Substitutions in an antibody Fv modelled against disease resistance RPP8-like protein 2

The target was disease resistance RPP8-like protein 2 from fabids, or possibly one domain of it.

Target sequence: MPELEKLSKLKSLYFFSGSYTGKTMVCSMGGFAQLEVLKFWMLHELEEWIVEEQAMRRLKKLEIRSCKNLKVSTGLKHLKTIRELKVKDMPVEFTKAINEIIPF

Starting Fv sequence: VH: EVQLVESGGGVVQPGGSLRLSCVASGFTVSDYDMNWVRQAPGKGLEWVAFVRGDGNKKYYAESVRGRFTISRDDSKNTVFLQMDSLRPEDTAIYYCAKDITIFIDDRPIYVINHWGQGTLVTVSS VL: QSALTQPASVSGSPGQSITISCTGTSSVFGDNSNISWYRQHPGEAPKAIIFDVSFRASGISNRFSGSKFGNTASLTISGLQAEDEADYYCAAYTDDGRILFGGGTKVTVL

In silico complex, binder last:
Amino acid sequence: MPELEKLSKLKSLYFFSGSYTGKTMVCSMGGFAQLEVLKFWMLHELEEWIVEEQAMRRLKKLEIRSCKNLKVSTGLKHLKTIRELKVKDMPVEFTKAINEIIPF
Amino acid sequence: EVQLVESGGGVVQPGGSLRLSCVASGFTVSDYDMNWVRQAPGKGLEWVAFVRGDGNKKYYAESVRGRFTISRDDSKNTVFLQMDSLRPEDTAIYYCAKDITIFIDDRPIYVINHWGQGTLVTVSS
Amino acid sequence: QSALTQPASVSGSPGQSITISCTGTSSVFGDNSNISWYRQHPGEAPKAIIFDVSFRASGISNRFSGSKFGNTASLTISGLQAEDEADYYCAAYTDDGRILFGGGTKVTVL
Repeated sequence: MPELEKLSKLKSLYFFSGSYTGKTMVCSMGGFAQLEVLKFWMLHELEEWIVEEQAMRRLKKLEIRSCKNLKVSTGLKHLKTIRELKVKDMPVEFTKAINEIIPF
Repeated sequence: EVQLVESGGGVVQPGGSLRLSCVASGFTVSDYDMNWVRQAPGKGLEWVAFVRGDGNKKYYAESVRGRFTISRDDSKNTVFLQMDSLRPEDTAIYYCAKDITIFIDDRPIYVINHWGQGTLVTVSS
Repeated sequence: QSALTQPASVSGSPGQSITISCTGTSSVFGDNSNISWYRQHPGEAPKAIIFDVSFRASGISNRFSGSKFGNTASLTISGLQAEDEADYYCAAYTDDGRILFGGGTKVTVL
């Protein structure tokens, strides 16, 4: 993760089953500076996703599908540029926090 | 910080025209669906017009269809409402409003997440 | 002319709970959960408080809650405070992409 988030020209990133292993993912402050599209798909080990301030400051499209153990998301309110958010087959606890992703 | 600033309101006679502007900052206007919503003095909110972020779909309330045109200048990050053949019942504060769309299990959820401060249009003789 | 019906006014004393109803036809409300609520303080623009029937907009107090049963959506404000004095509008997105607003409810804190 730390190596990927420093790629200054990376605009799209897709995680499929087996492509990320671990219970916690951290998107660090200032990381993924040019990223516009992020997709999580079937990350079965992931339990917690933490987004630091100023991470992914250009992110427009976020899709999270079938991450069956992902129940905790911290700092999603920092994703102020989201145009399109898709959530499918997620734990109820994650879905209840969806309002944190929408800036108001 | 997201901001929407409307301008171009004023006093005009029936049958006249006005062009409203909504300058956006803190986001790119072509990435989002944008609306005009109006509020007559002492009255409720009425949706007026919509333009999709890609510019390919525009919708109008029946009360303004054929008289009002929504448009954009993406180089200036600005949304416009051209109002022609104005009537006294068009008197209102006109708000520019930004939409956002979320999909939960393929079901779309829509909400206006930012509003401008409004610009007053008065149509009277 | 509002497609969604709200009471014109509701009042309550500080600390009480109040509920604002929003009723539409089955064609607008049936299985439609694209129902939102907006608060407008005098002289200010509206602000989203609830969307998708029951999700609170970020930064909105947990004193605000939304629900829907049949063709009626409801906004409940618990622990009423002076700052809650405002106009409140329900809204629904139609299948063809338009937004229908209720007529608005003036909340008075006694």

All structures and outcomes were computed, and none was confirmed by experiment.

The first trial made H:I102Y in CDR-H3 (H: and L: mark the binder's heavy and light chains, each numbered sequentially; unprefixed residues are the target's). Given this substitution, the variant was expected to fall far short of the running best, at this point the starting design. H:Ile102 had rested against Leu85 and Ile102, whereas the tyrosine variant could not be placed reliably on the target. A polar hydroxyl may have been hard to accommodate among these hydrophobic side chains.

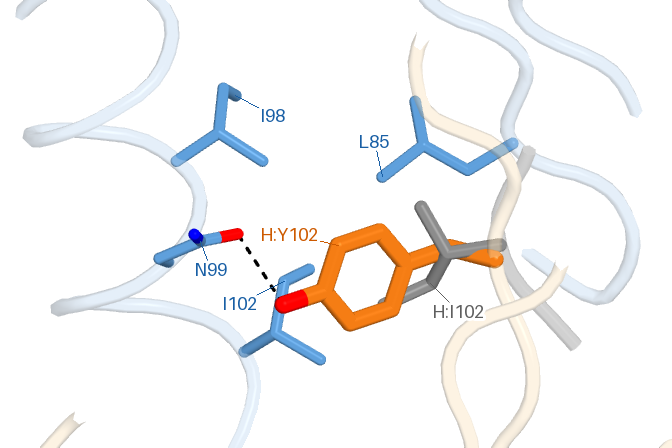
H:I102Y near Leu85, Ile98, Asn99 and Ile102, with the old side chain gray, the new one orange and target residues blue. Dashes in these pictures mark polar contacts in a single prediction; the description keeps to bonds found in a majority of the models.

The H:I102F variant's predicted affinity rose above the running best, and the substitution was kept. Phenylalanine touched Leu85 and Ile102 as isoleucine had, probably filling the site more fully without tyrosine's hydroxyl. Other shifts may have contributed: H:Asp31 moved its salt bridge from Lys60 to Arg83, losing a backbone hydrogen bond to the latter, and H:His114 reached Pro103.

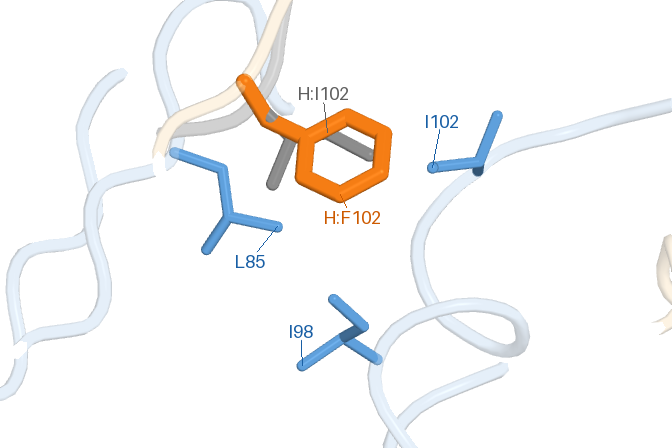
H:I102F beside Leu85, Ile98 and Ile102.

Following H:I104E and L:F51H together, predicted affinity decreased sharply, and both were discarded. H:Ile104 had grazed Val87 and Ile98, and the framework residue L:Phe51 had lain against Asn99, Ile102 and Phe104. The variant had no dependable binding pose. Each substitution brought polarity to a largely hydrophobic surface, so either or both could have been responsible.

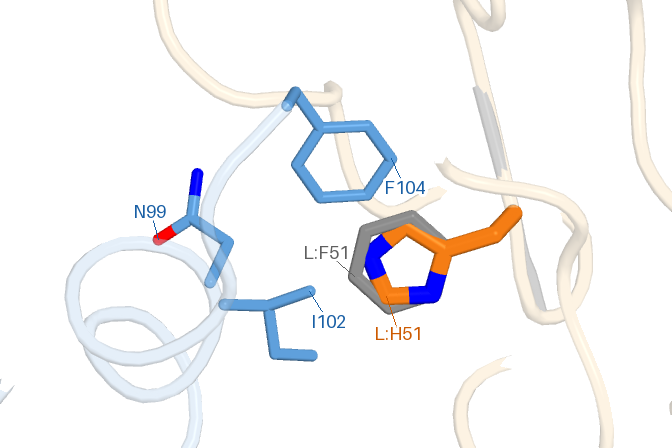
L:F51H near Asn99, Ile102 and Phe104, with the variant superimposed on the earlier design's pose.

The L:F55M variant, modelled with the target, was seemingly no different as a binder and was not retained. In CDR-L2, L:Phe55 had only brushed Thr95 and Ile98 on the target's helix. The flexible methionine settled against Ile98 and Asn99, and L:Ser58 gained a hydrogen bond to the Ile102 backbone, but these added contacts brought no evident benefit.

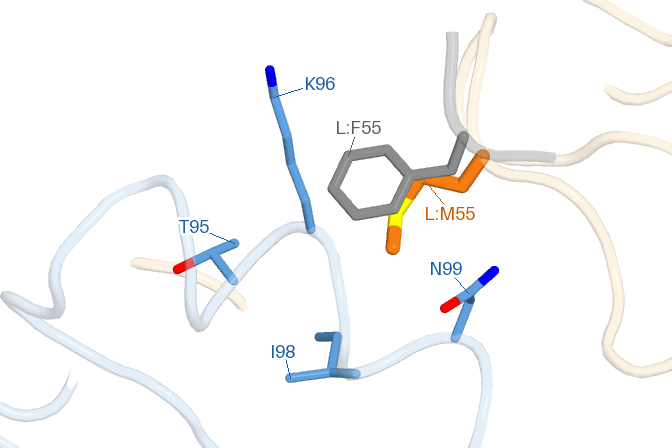
L:F55M beside Thr95, Lys96, Ile98 and Asn99.

For H:D105E, predicted binding was much lower, so aspartate stayed. H:Asp105 had formed a main-chain hydrogen bond with Val87 and another bond to the backbone of Asp89, despite lying near that residue's negative charge. Glutamate preserved all of this and also touched Lys88. The contacts did not explain the loss, though the longer side chain may have fitted the backbone bonding less comfortably.

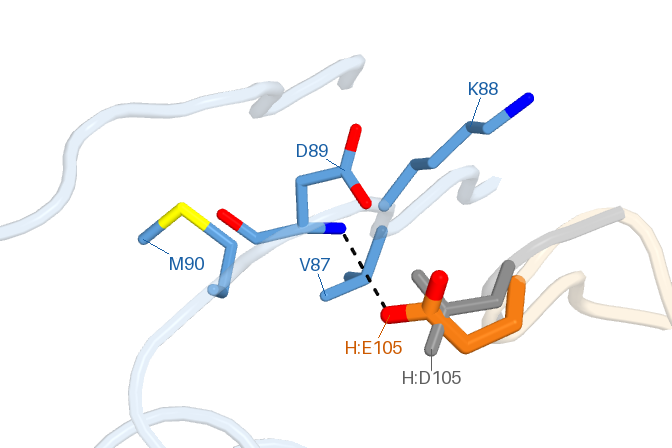
H:D105E beside Val87, Lys88, Asp89 and Met90.

Given H:F103E, the variant was expected to surpass the running best, and it took over that role. Both residues paired through their main chain with Leu85 and Val87 of the target's strand, and both lay against Lys86. No new salt bridge appeared, but a long acidic side chain plausibly suited the neighbouring positive lysine better than an aromatic ring did.

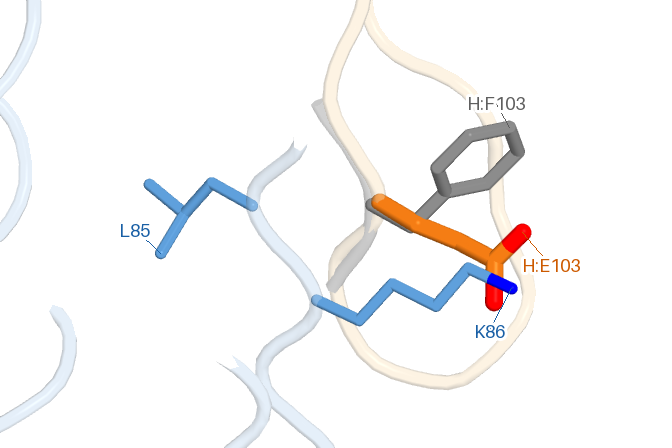
H:F103E beside Leu85 and Lys86.

The L:F55Y variant's predicted affinity stayed about level with the running best, which was left unchanged. Phenylalanine had been touching Thr95 and Ile98, while tyrosine met Lys96 and Asn99. That the partners could change with so little effect suggested a permissive position.

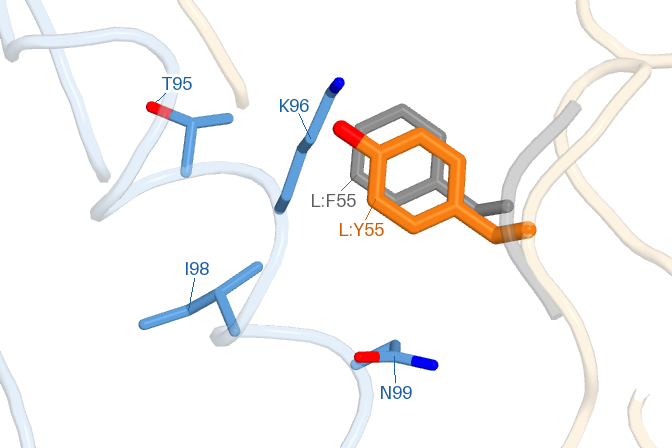
L:F55Y beside Thr95, Lys96, Ile98 and Asn99.

Following H:D106S, predicted affinity decreased, and the substitution was dropped. H:Asp106, in CDR-H3, had lain against Lys88 and formed a salt bridge with it. Serine offered the lysine only a hydrogen bond, apparently an incomplete replacement for the attraction between opposite charges.

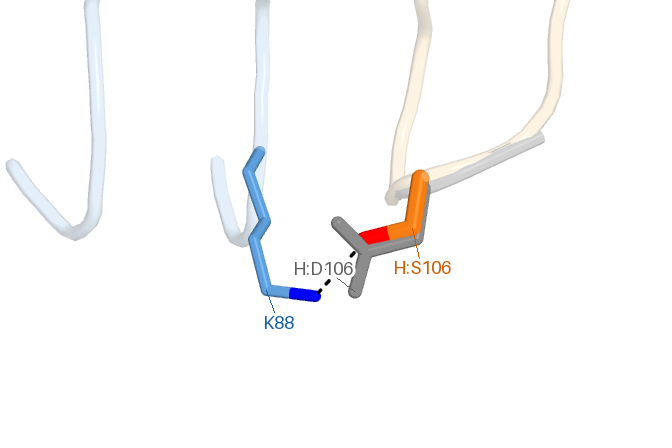
H:D106S beside Lys88.

The H:E103L variant was, in the model, a much weaker binder and was set aside. Leucine kept the main-chain bonds to Leu85 and Val87 and the contact with Lys86. Since the contacts were unchanged, the likeliest cause was the loss of negative charge beside the lysine.

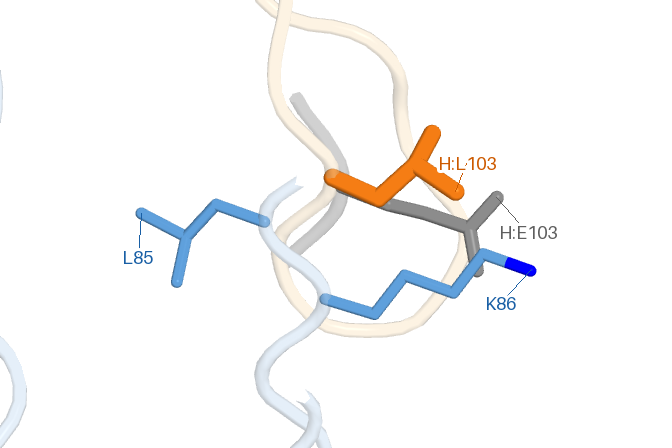
H:E103L beside Leu85 and Lys86.

For H:E103D, predicted binding was far lower, and glutamate remained. Aspartate preserved the charge, the strand pairing and the Lys86 contact, so the contacts offered no explanation. Being one methylene shorter, it may have placed its charge less well, and aspartate is also generally less comfortable in a strand. Charge alone seemed insufficient here.

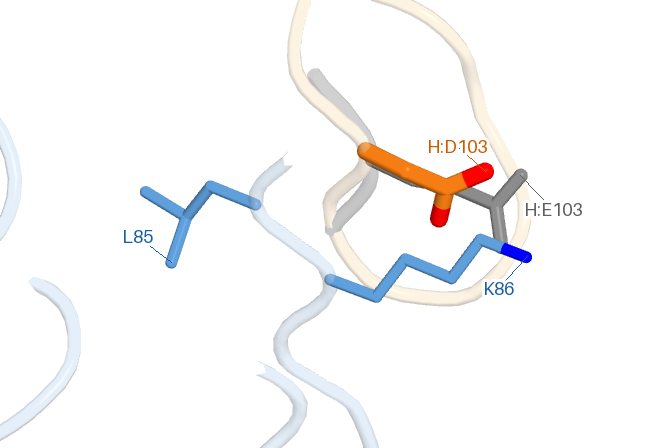
H:E103D beside Leu85 and Lys86.

Given H:E103L together with L:T94L, the variant was expected to fall well short of the running best, and neither was adopted. H:Leu103 again retained glutamate's contacts, and L:94 in CDR-L3 had no lasting contact with the target as either residue. H:Tyr32 gained a hydrogen bond to the Ile82 backbone, while L:Phe55 lost touch with Thr95. H:E103L alone had produced a similar fall, so it probably accounted for this one.

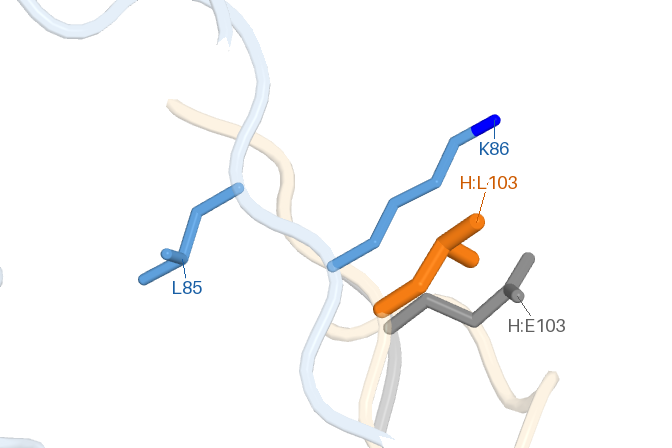
H:E103L beside Leu85 and Lys86, in the variant that also carried L:T94L.

With H:Y32Q and H:N113W combined, predicted affinity sank far below the running best, and the pair was rejected. In CDR-H1, H:Tyr32 had rested against Arg83, which glutamine scarcely reached. In CDR-H3, H:Asn113 had bonded to the Pro103 backbone and touched Phe104, whereas tryptophan merely leaned on Pro103. H:Val111 and H:His114 also lost Phe104, and H:Asp31 no longer lay snugly against Arg83. The bulky tryptophan may have disturbed the fit around Phe104, but both sites suffered and the blame could not be divided.

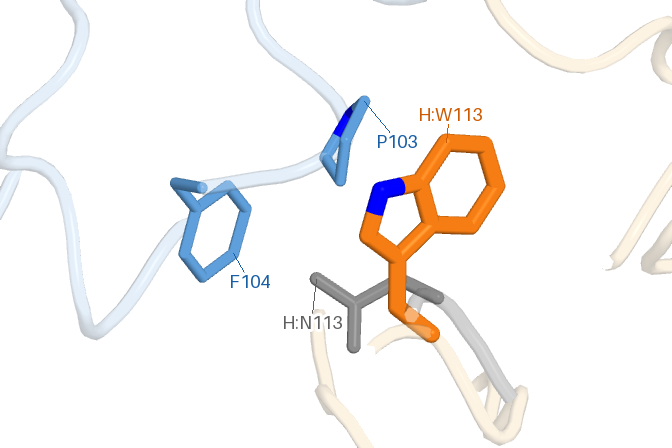
H:N113W beside Pro103 and Phe104.

Following H:D105E, now tried with H:Glu103 present, predicted affinity decreased steeply, and aspartate was again retained. Glutamate kept the bonds to the Val87 and Asp89 backbones and added contact with Lys88, while H:Tyr32 gained a bond to the Ile82 backbone. The contacts still gave no reason for the loss, but its recurrence suggested that side-chain length mattered.

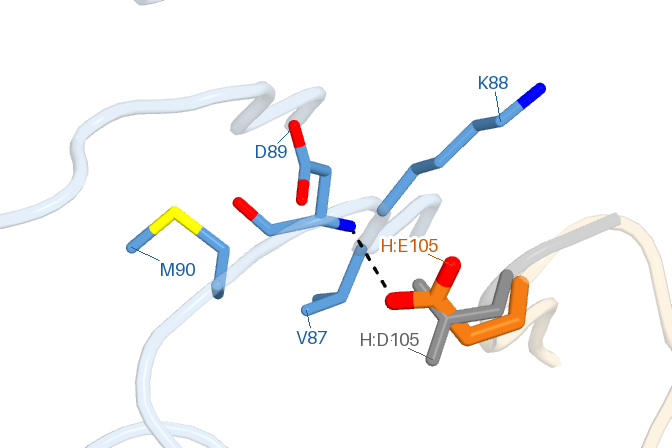
H:D105E near Val87, Lys88, Asp89 and Met90, in the design containing H:Glu103.

The H:D106Q variant was modelled as a far weaker binder and went no further. Glutamine still lay against Lys88 but could not form aspartate's salt bridge. Both neutral replacements had now fared worse, which pointed to the value of the charge. Glutamine also lacked serine's hydrogen bond, perhaps explaining its larger loss.

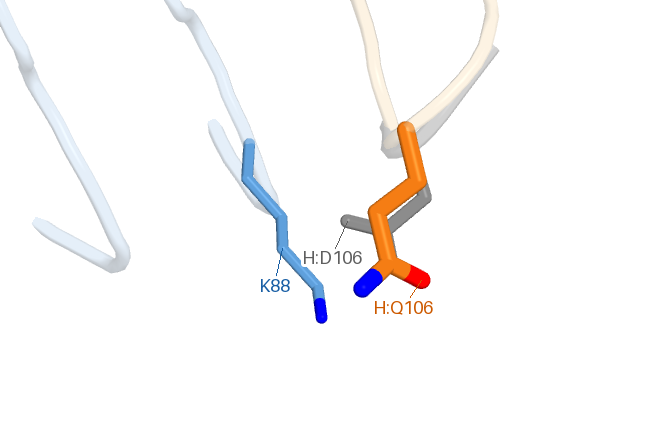
H:D106Q beside Lys88.

For H:I100F with H:I104L, predicted binding was higher, and both CDR-H3 substitutions were carried forward. H:Phe100 contacted Ile102, as isoleucine had, but offered a broader hydrophobic face. H:Leu104 kept the contact with Thr95 and also lay against Val87. Closer nonpolar packing was a plausible cause, although neither substitution was tested alone.

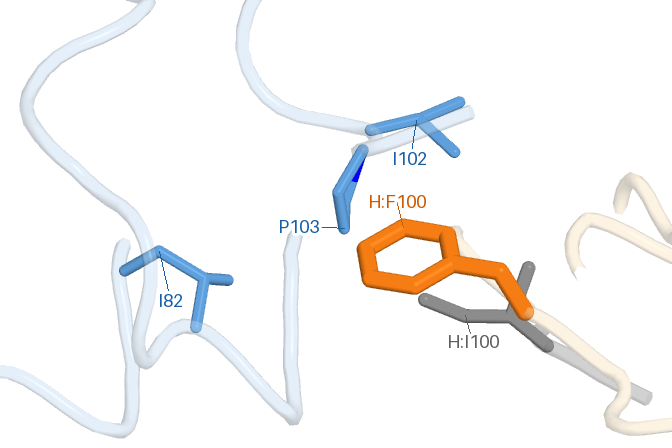
H:I100F near Ile82, Ile102 and Pro103.

Given H:D99V, the variant was expected to roughly equal the running best, and it was not taken up. Neither residue at this CDR-H3 position made a persistent contact with the target, which probably explained why removing a charge mattered so little. Elsewhere, L:Phe55 gained contact with Ile98.

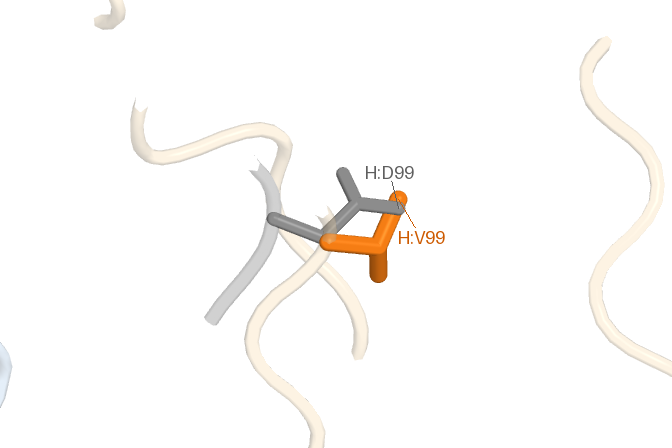
H:D99V, with no target residue close enough to be drawn.

The L:F55M variant's predicted affinity, assessed in this newer background, stayed about level, so phenylalanine remained. The ring had rested on Thr95, whereas methionine only skimmed Thr95, Ile98 and Asn99. This agreed with the earlier indifference among large side chains at this position.

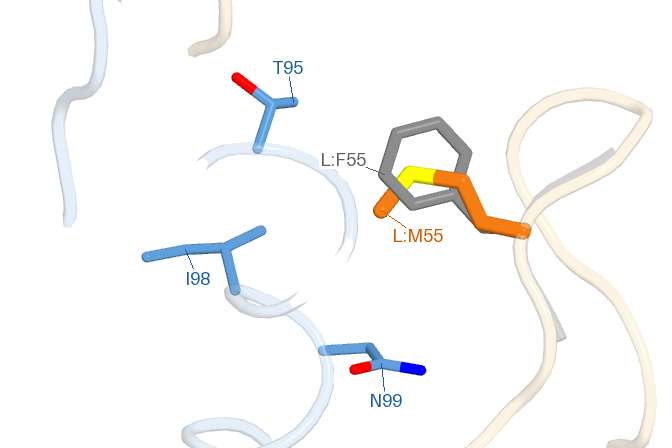
L:F55M near Thr95, Ile98 and Asn99.

Following H:Y32F and L:A57P together, predicted affinity was essentially maintained, and neither was kept. H:Phe32 preserved the contact with Arg83 but lost tyrosine's hydrogen bond to the Ile82 backbone. In CDR-L2, proline touched Phe104 just as alanine had. The hydrogen bond seemed dispensable, unless the proline had offset its loss.

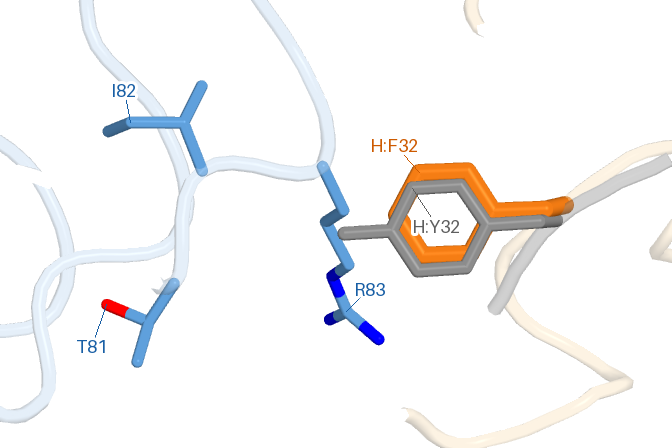
H:Y32F beside Thr81, Ile82 and Arg83.

The best design overall carried H:I100F, H:I102F, H:F103E and H:I104L, all in CDR-H3. It was predicted to bind far better than the starting design, with a confidently modelled interface.

Final Fv sequence: VH: EVQLVESGGGVVQPGGSLRLSCVASGFTVSDYDMNWVRQAPGKGLEWVAFVRGDGNKKYYAESVRGRFTISRDDSKNTVFLQMDSLRPEDTAIYYCAKDFTFELDDRPIYVINHWGQGTLVTVSS VL: QSALTQPASVSGSPGQSITISCTGTSSVFGDNSNISWYRQHPGEAPKAIIFDVSFRASGISNRFSGSKFGNTASLTISGLQAEDEADYYCAAYTDDGRILFGGGTKVTVL

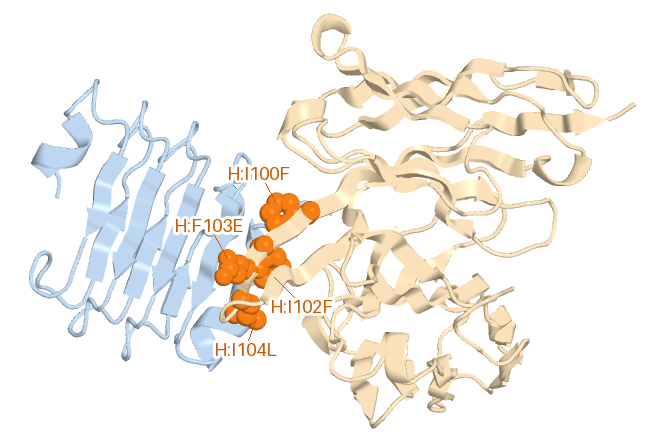
The whole final complex, with the target pale blue, the binder pale orange and side chains that differ from the start as orange spheres.

The predictions favoured a CDR-H3 that paired its main chain with the target's strand at Leu85 and Val87 and presented two kinds of side chain. The hydrophobic ones were phenylalanine at H:102, against Leu85, Ile98 and Ile102, and, supported only as a pair, phenylalanine at H:100 against Ile102 with leucine at H:104 against Val87 and Thr95. The acidic ones were glutamate at H:103 beside Lys86, aspartate at H:105 by the Asp89 backbone, and aspartate at H:106 bridging to Lys88.

Around this core, the favoured designs enclosed Phe104 with H:Val111, H:Asn113, H:His114, L:Ala48, L:Phe51 and L:Ala57, and met Arg83 with H:Asp31 and an aromatic ring at H:32. L:55 and H:99 tolerated the replacements tried. The predictions argued against a hydroxyl on the H:102 ring, neutral residues at H:103 or H:106, and exchanging aspartate and glutamate at H:103 or H:105. Less certainly, because they were tried only in pairs, they also disfavoured polar residues at H:104 and L:51, glutamine at H:32 and a bulky residue at H:113.